Side-chain swaps in a nanobody against an HMA domain

The target is an HMA domain-containing protein from Bacteroidota, possibly just one domain of it: METLKFKTNIKCGGCVAAVTPFLNGDEHVENWAVDLESADRVLKVETSHSPQEIQELIKKAGYVAEKIA

The starting nanobody, numbered sequentially along the chain rather than by an antibody scheme: QVQLQESGGGLVQAGGSLRLSCAASERLDSILRMGWFRQAPGREREFLAQITIKFDITYYAESVKDRTTISRDNAKNTVYLEMNNLNADDTGIYFCAALDRSYKDSREPYQYWGQGTQVTVSS

Predicted structure:
Amino acid sequence: METLKFKTNIKCGGCVAAVTPFLNGDEHVENWAVDLESADRVLKVETSHSPQEIQELIKKAGYVAEKIA
Amino acid sequence: QVQLQESGGGLVQAGGSLRLSCAASERLDSILRMGWFRQAPGREREFLAQITIKFDITYYAESVKDRTTISRDNAKNTVYLEMNNLNADDTGIYFCAALDRSYKDSREPYQYWGQGTQVTVSS
């Protein structure tokens, strides 16, 4: 179980609500939050998924996530 | 089974400030997020602020974000709401809400709710 960080285009509270069912519904996502005050809209996620699996989950919700190097 | 106890409500003068506390019956590190809501008579419950405990990430309803702060104290298992520059429209019952780590399978953003504390703003 690791904490992963991603740059995203999740810009507002409504955008967070749109990704919520995808993240809350995933058994391997223990915790998550989007820092709406950061310039990059950083998503932090506590998960056993790979970064690619999180990126695909966010894409299904209609947004984009890029792993922070 | 998280129990939430709000405190700090009461009568406040217009232009003044409030500081509400929400004490949790469990350690905050077992709680994913906590939020504050309010409800004026005859209106629907309104979201005010949320904090994600582990990540210390906050966000606020746009209507109040310029005068509102959510914070926490892990040692006291307590989350706070501060709001400045109060007016009569801020009158209502203020509720604390939480989602703990063990109850993640719900579509509801929060599972546990406090009883609420009344805030009344007078001029």

Every structure and binding effect described here was predicted by computation, not measured.

The first design changed the nanobody's Tyr59 to His, in CDR2, where the tyrosine rested against the target's Leu36. The swap was predicted to be harmless but no improvement. Histidine kept that contact and hydrogen bonded to the backbone of target Val34, while the binder's Phe55 lost touch with target Val45. The starting sequence remained the template for further swaps.

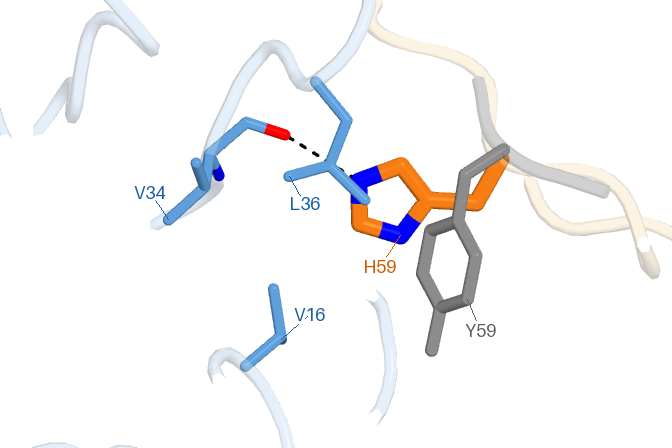
Tyr59 to His, with the old side chain in gray, the new one in orange and target Val16, Val34 and Leu36 in blue. Throughout, dashed lines are the polar contacts of just the one model drawn; some don't hold up in repeat predictions, and the text doesn't count them.

In CDR1, Leu32 to Phe replaced a side chain that lay against the target's Asn31. This design was predicted to bind worse and was dropped. It had no reliable pose to inspect, though the rigid ring may have been too bulky for the space.

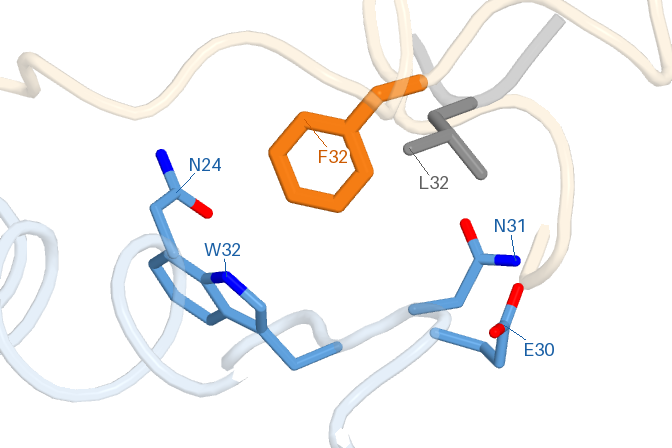
Leu32 to Phe, with target Asn24, Glu30, Asn31 and Trp32.

Next came Ile57 to Arg, in CDR2. The isoleucine sat on the target's Ala33, Val34 and Asp35, where a strand runs into a loop. The modelled interface deteriorated sharply, leaving no trustworthy pose, and Ile57 stayed. Despite the nearby aspartate, a long, charged side chain was probably a poor cover for this partly nonpolar patch.

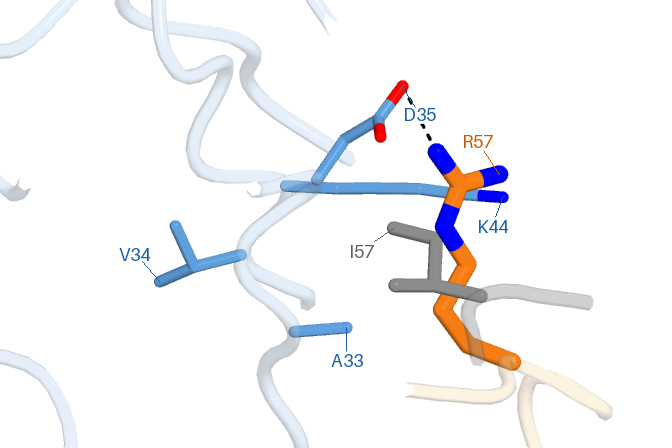
Ile57 to Arg, with target Ala33, Val34, Asp35 and Lys44.

Tyr59 to Trp enlarged the ring that touched the target's Leu36. This was predicted to improve binding greatly, and the design became the template. Tryptophan reached target Glu37 as well as Leu36, and the whole nanobody shifted. Its Leu32 gained contact with target Trp32, Lys54 with Asn31, and Asp100 made a backbone hydrogen bond to Asn24. Meanwhile, binder Lys54, Phe55 and Ile57 stopped packing against target Glu46, Val45 and Ala33, respectively. The benefit may have come as much from this repositioning as from the larger ring.

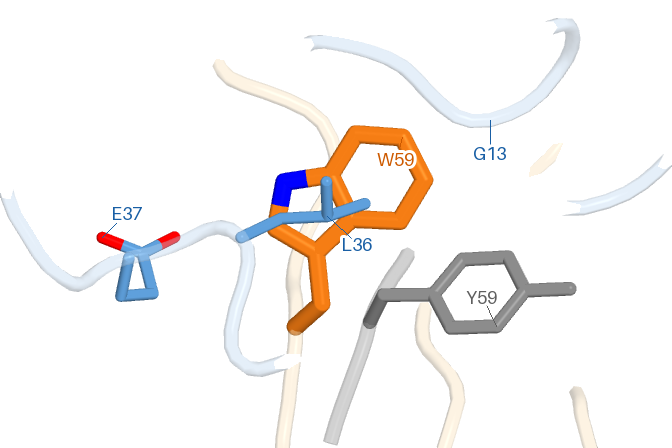
Tyr59 to Trp, with target Gly13, Leu36 and Glu37.

Phe55 to Ser removed a CDR2 ring that spread across the target's strands, touching Thr3, Asn31, Trp32, Ala33 and Lys44. The swap was expected to hurt badly and was not kept. No dependable pose emerged, likely because a small, polar serine could not replace so much buried surface.

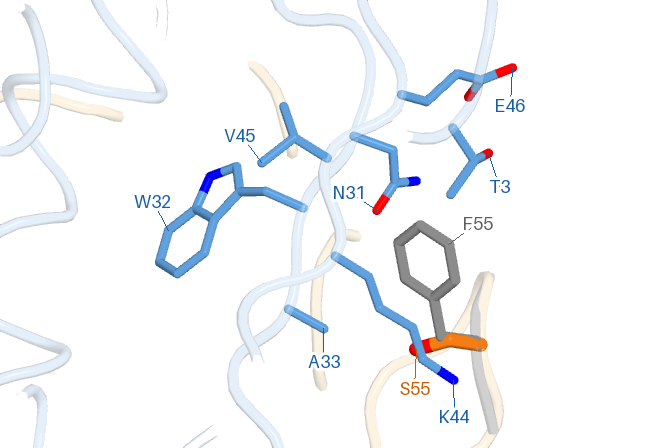
Phe55 to Ser, laid onto the template's pose, with target Thr3, Asn31, Trp32, Ala33, Lys44, Val45 and Glu46.

In CDR3, Tyr103 to Arg altered a residue that made a backbone hydrogen bond to the target's Asn24. Predicted binding was much worse, with no convincing placement of the nanobody, so the tyrosine stayed. A backbone bond does not explain such a side-chain preference, but the ring may have helped shape the loop.

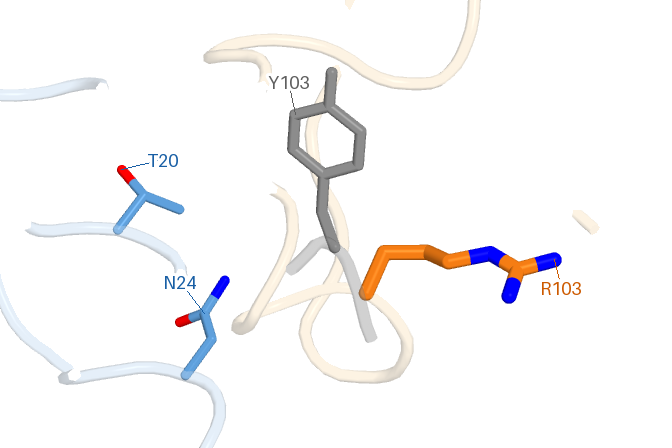
Tyr103 to Arg, laid onto the template's pose, with target Thr20 and Asn24.

Another CDR3 design changed Arg101 to Ser. The arginine lay against the target's Asn24 and hydrogen bonded to the backbone at Asn24, Asp26, Val29 and Glu30. Serine was predicted to be very harmful, and the swap was discarded. The pose became uncertain. Arginine can donate hydrogen bonds to several carbonyls where a helix ends, and serine was presumably too short to do that job.

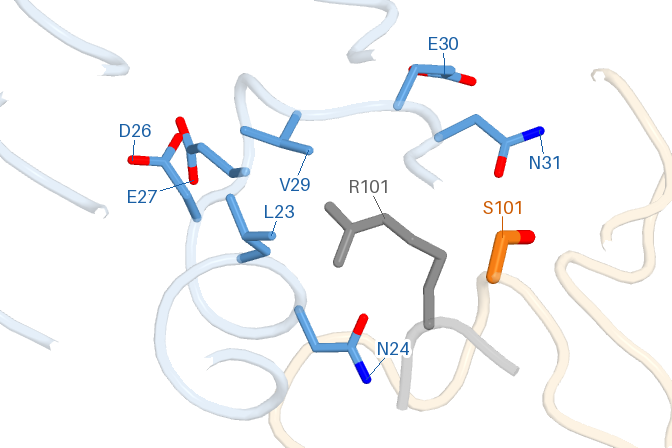
Arg101 to Ser, with target Leu23, Asn24, Asp26, Glu27, Val29, Glu30 and Asn31.

Arg33 to Phe, in CDR1, replaced a residue that only grazed the target's Val16, Thr20 and Trp32. It was predicted to impair binding severely, with no well-defined pose, and the template stood. Such faint contacts do not account for the loss; the arginine may have supported the nanobody's own loops.

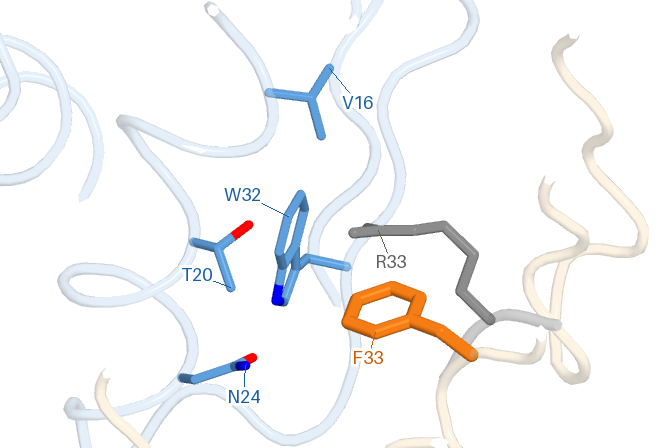
Arg33 to Phe, with target Val16, Thr20, Asn24 and Trp32.

Asp105 to Asn neutralized a CDR3 residue that brushed the target's helix at Ala17, Thr20 and Pro21. The modelled interface deteriorated markedly, so this swap was left behind. Asparagine made no lasting contact, the binder's Lys104 and Ser106 came away from target Pro21, and Asp100 lost its bond to target Asn24. The loop seemed to have loosened, for reasons the contacts did not reveal.

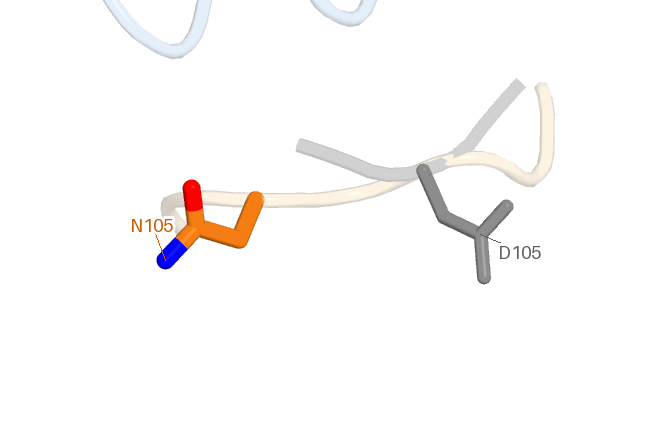
Asp105 to Asn, with the old binder laid onto the new pose and no target residue close enough to draw.

Back in CDR2, Lys54 to Arg exchanged one positive residue for another. The lysine touched the target's Asn31 and formed a salt bridge with its Glu46. Predicted binding hardly changed, and the template kept lysine. Arginine made the same contacts, suggesting that either could supply the charge and reach.

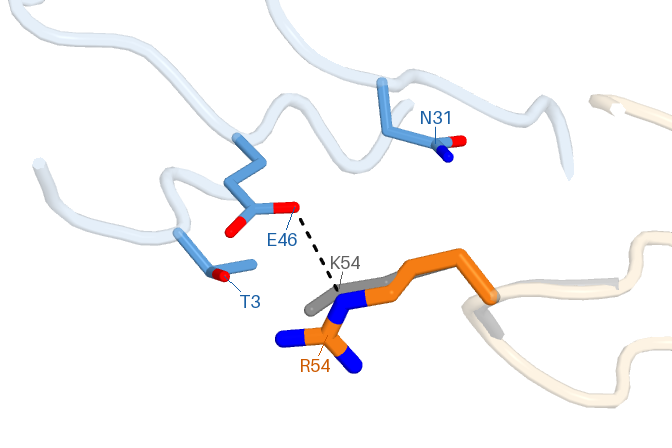
Lys54 to Arg, with target Thr3, Asn31 and Glu46.

Ile57 to Tyr revisited a side chain that, in the current template, touched the target's Asp35 and Lys44. This design was predicted to bind better and became the template. Tyrosine kept those contacts and also covered target Ala33 and Val34, while the binder's Arg101 gained a hydrogen bond to target Asn24. A broad ring probably spanned this stretch more fully than isoleucine, without arginine's charge.

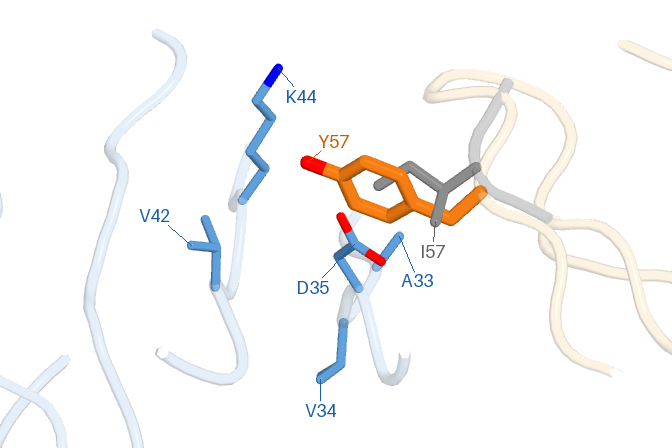
Ile57 to Tyr, with target Ala33, Val34, Asp35, Val42 and Lys44.

Asp105 to Gln put a longer amide at the CDR3 position that skimmed the target's Ala17, Thr20 and Pro21. It was predicted to be harmless, though not helpful, and was not adopted. Glutamine made the same faint contacts. The negative charge was therefore apparently dispensable, at least in this template, and its loss alone was an unlikely explanation for the asparagine result.

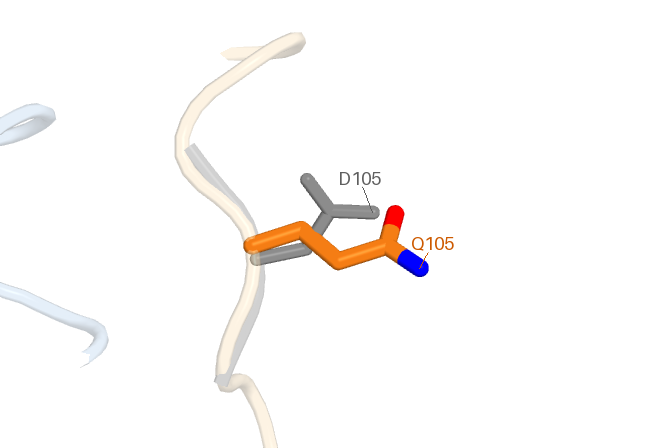
Asp105 to Gln, with no target residue close enough to draw.

Trp59 to His shrank the CDR2 ring that by now touched the target's Gly13, Leu36 and Glu37. The modelled interface improved, and this became the template. Histidine gave up Gly13, stayed against Leu36 and hydrogen bonded to Glu37, a polar pairing that may have outweighed the lost bulk. In the starting design, histidine had bonded to the target's Val34 backbone instead and brought no gain, so its value seemed to depend on its surroundings, which now included Tyr57.

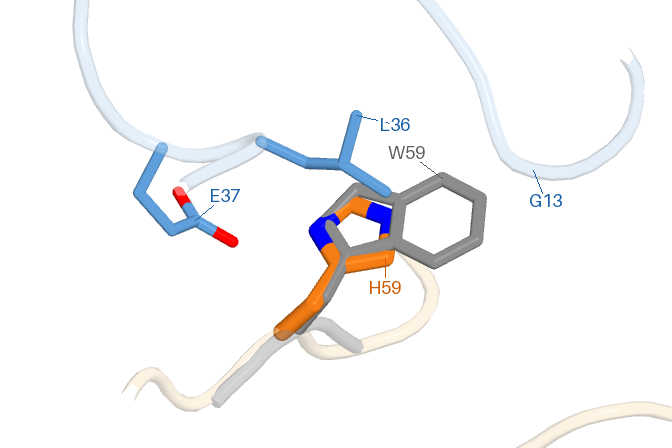
Trp59 to His, with target Gly13, Leu36 and Glu37.

Tyr57 to Phe took the hydroxyl off the ring lying over the target's Ala33, Val34, Asp35 and Lys44. The swap was expected neither to help nor to hurt, and tyrosine stayed. Phenylalanine covered the same residues, which pointed to the ring as the useful part.

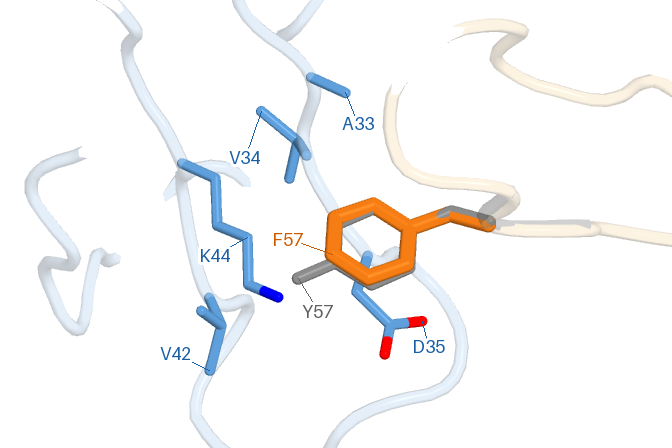
Tyr57 to Phe, with target Ala33, Val34, Asp35, Val42 and Lys44.

In CDR3, Asp100 to Phe replaced a residue with a backbone hydrogen bond to the target's Asn24. This was predicted to impair binding and was set aside. Phenylalanine only grazed Asn24. The neighboring Arg101 lost hydrogen bonds to target Asn24 and the Glu30 backbone, and binder Lys54 packed less closely against target Glu46. The bulky ring may have disturbed the loop that positioned the arginine.

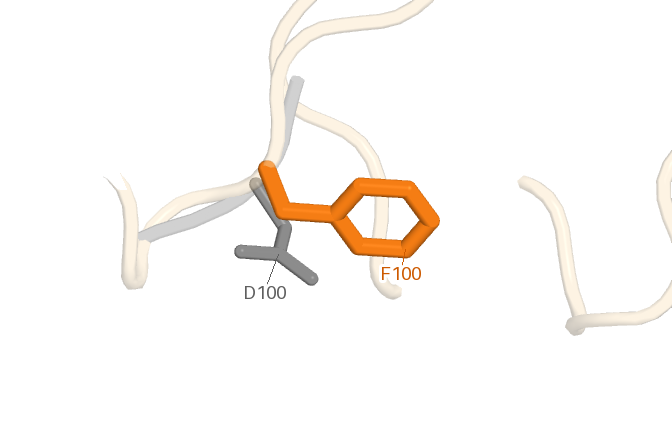
Asp100 to Phe, with no target residue close enough to draw.

Tyr57 to Val put a small, branched side chain in place of the ring covering the target's Ala33, Val34, Asp35 and Lys44. The design was predicted to bind far worse and was rejected. Valine reached only Ala33 and Asp35, and the pose shifted. Binder Leu32 lost target Trp32, Lys54 lost Asn31, and His59 lost its bond to Glu37. Valine was probably too small to hold CDR2 in place.

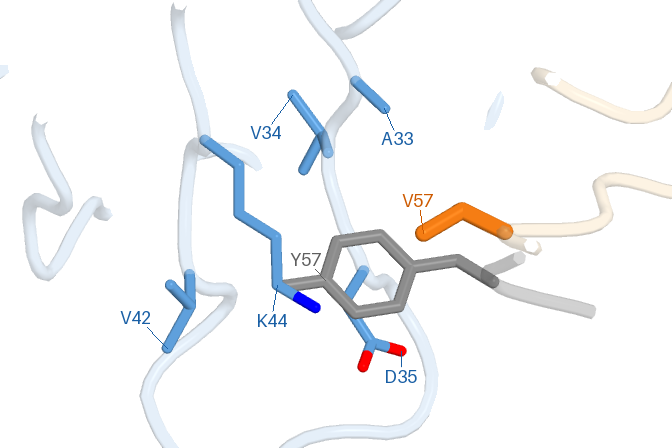
Tyr57 to Val, with target Ala33, Val34, Asp35, Val42 and Lys44.

The best design overall differed from the start by Ile57 to Tyr and Tyr59 to His. It had a confidently modelled interface and was predicted to bind far better than the original.

Its sequence: QVQLQESGGGLVQAGGSLRLSCAASERLDSILRMGWFRQAPGREREFLAQITIKFDYTHYAESVKDRTTISRDNAKNTVYLEMNNLNADDTGIYFCAALDRSYKDSREPYQYWGQGTQVTVSS

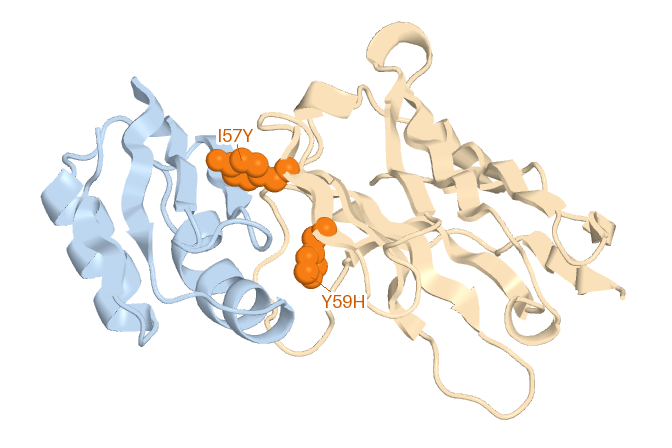
The final complex, with the target in pale blue, the nanobody in pale orange and the changed side chains as orange spheres.

The predictions favor a binder that covers the target's strands with aromatic rings: Phe55 over target Thr3, Asn31 to Ala33 and Lys44, and Tyr or Phe at 57 over Ala33 to Asp35 and Lys44. Beside them, they favor Leu at binder position 32, Lys or Arg at 54 to pair with target Glu46, and, alongside Tyr57, His at 59 to touch target Leu36 and bond to Glu37. In the final model, that glutamate also formed a salt bridge with the framework's Lys65.

At the target's helix, the predictions favor keeping Arg101 to bond with the backbone at Asn24 and just beyond, flanked by Asp100 and Tyr103, with Lys104 and Ser106 against target Pro21. They argue against small side chains at binder positions 55, 57 and 101, Arg at 57 or 103, and Phe at 32, 33 or 100. Even lightly touching positions call for care: Arg33 is best kept, and position 105 tolerated Gln in one template but not Asn in another.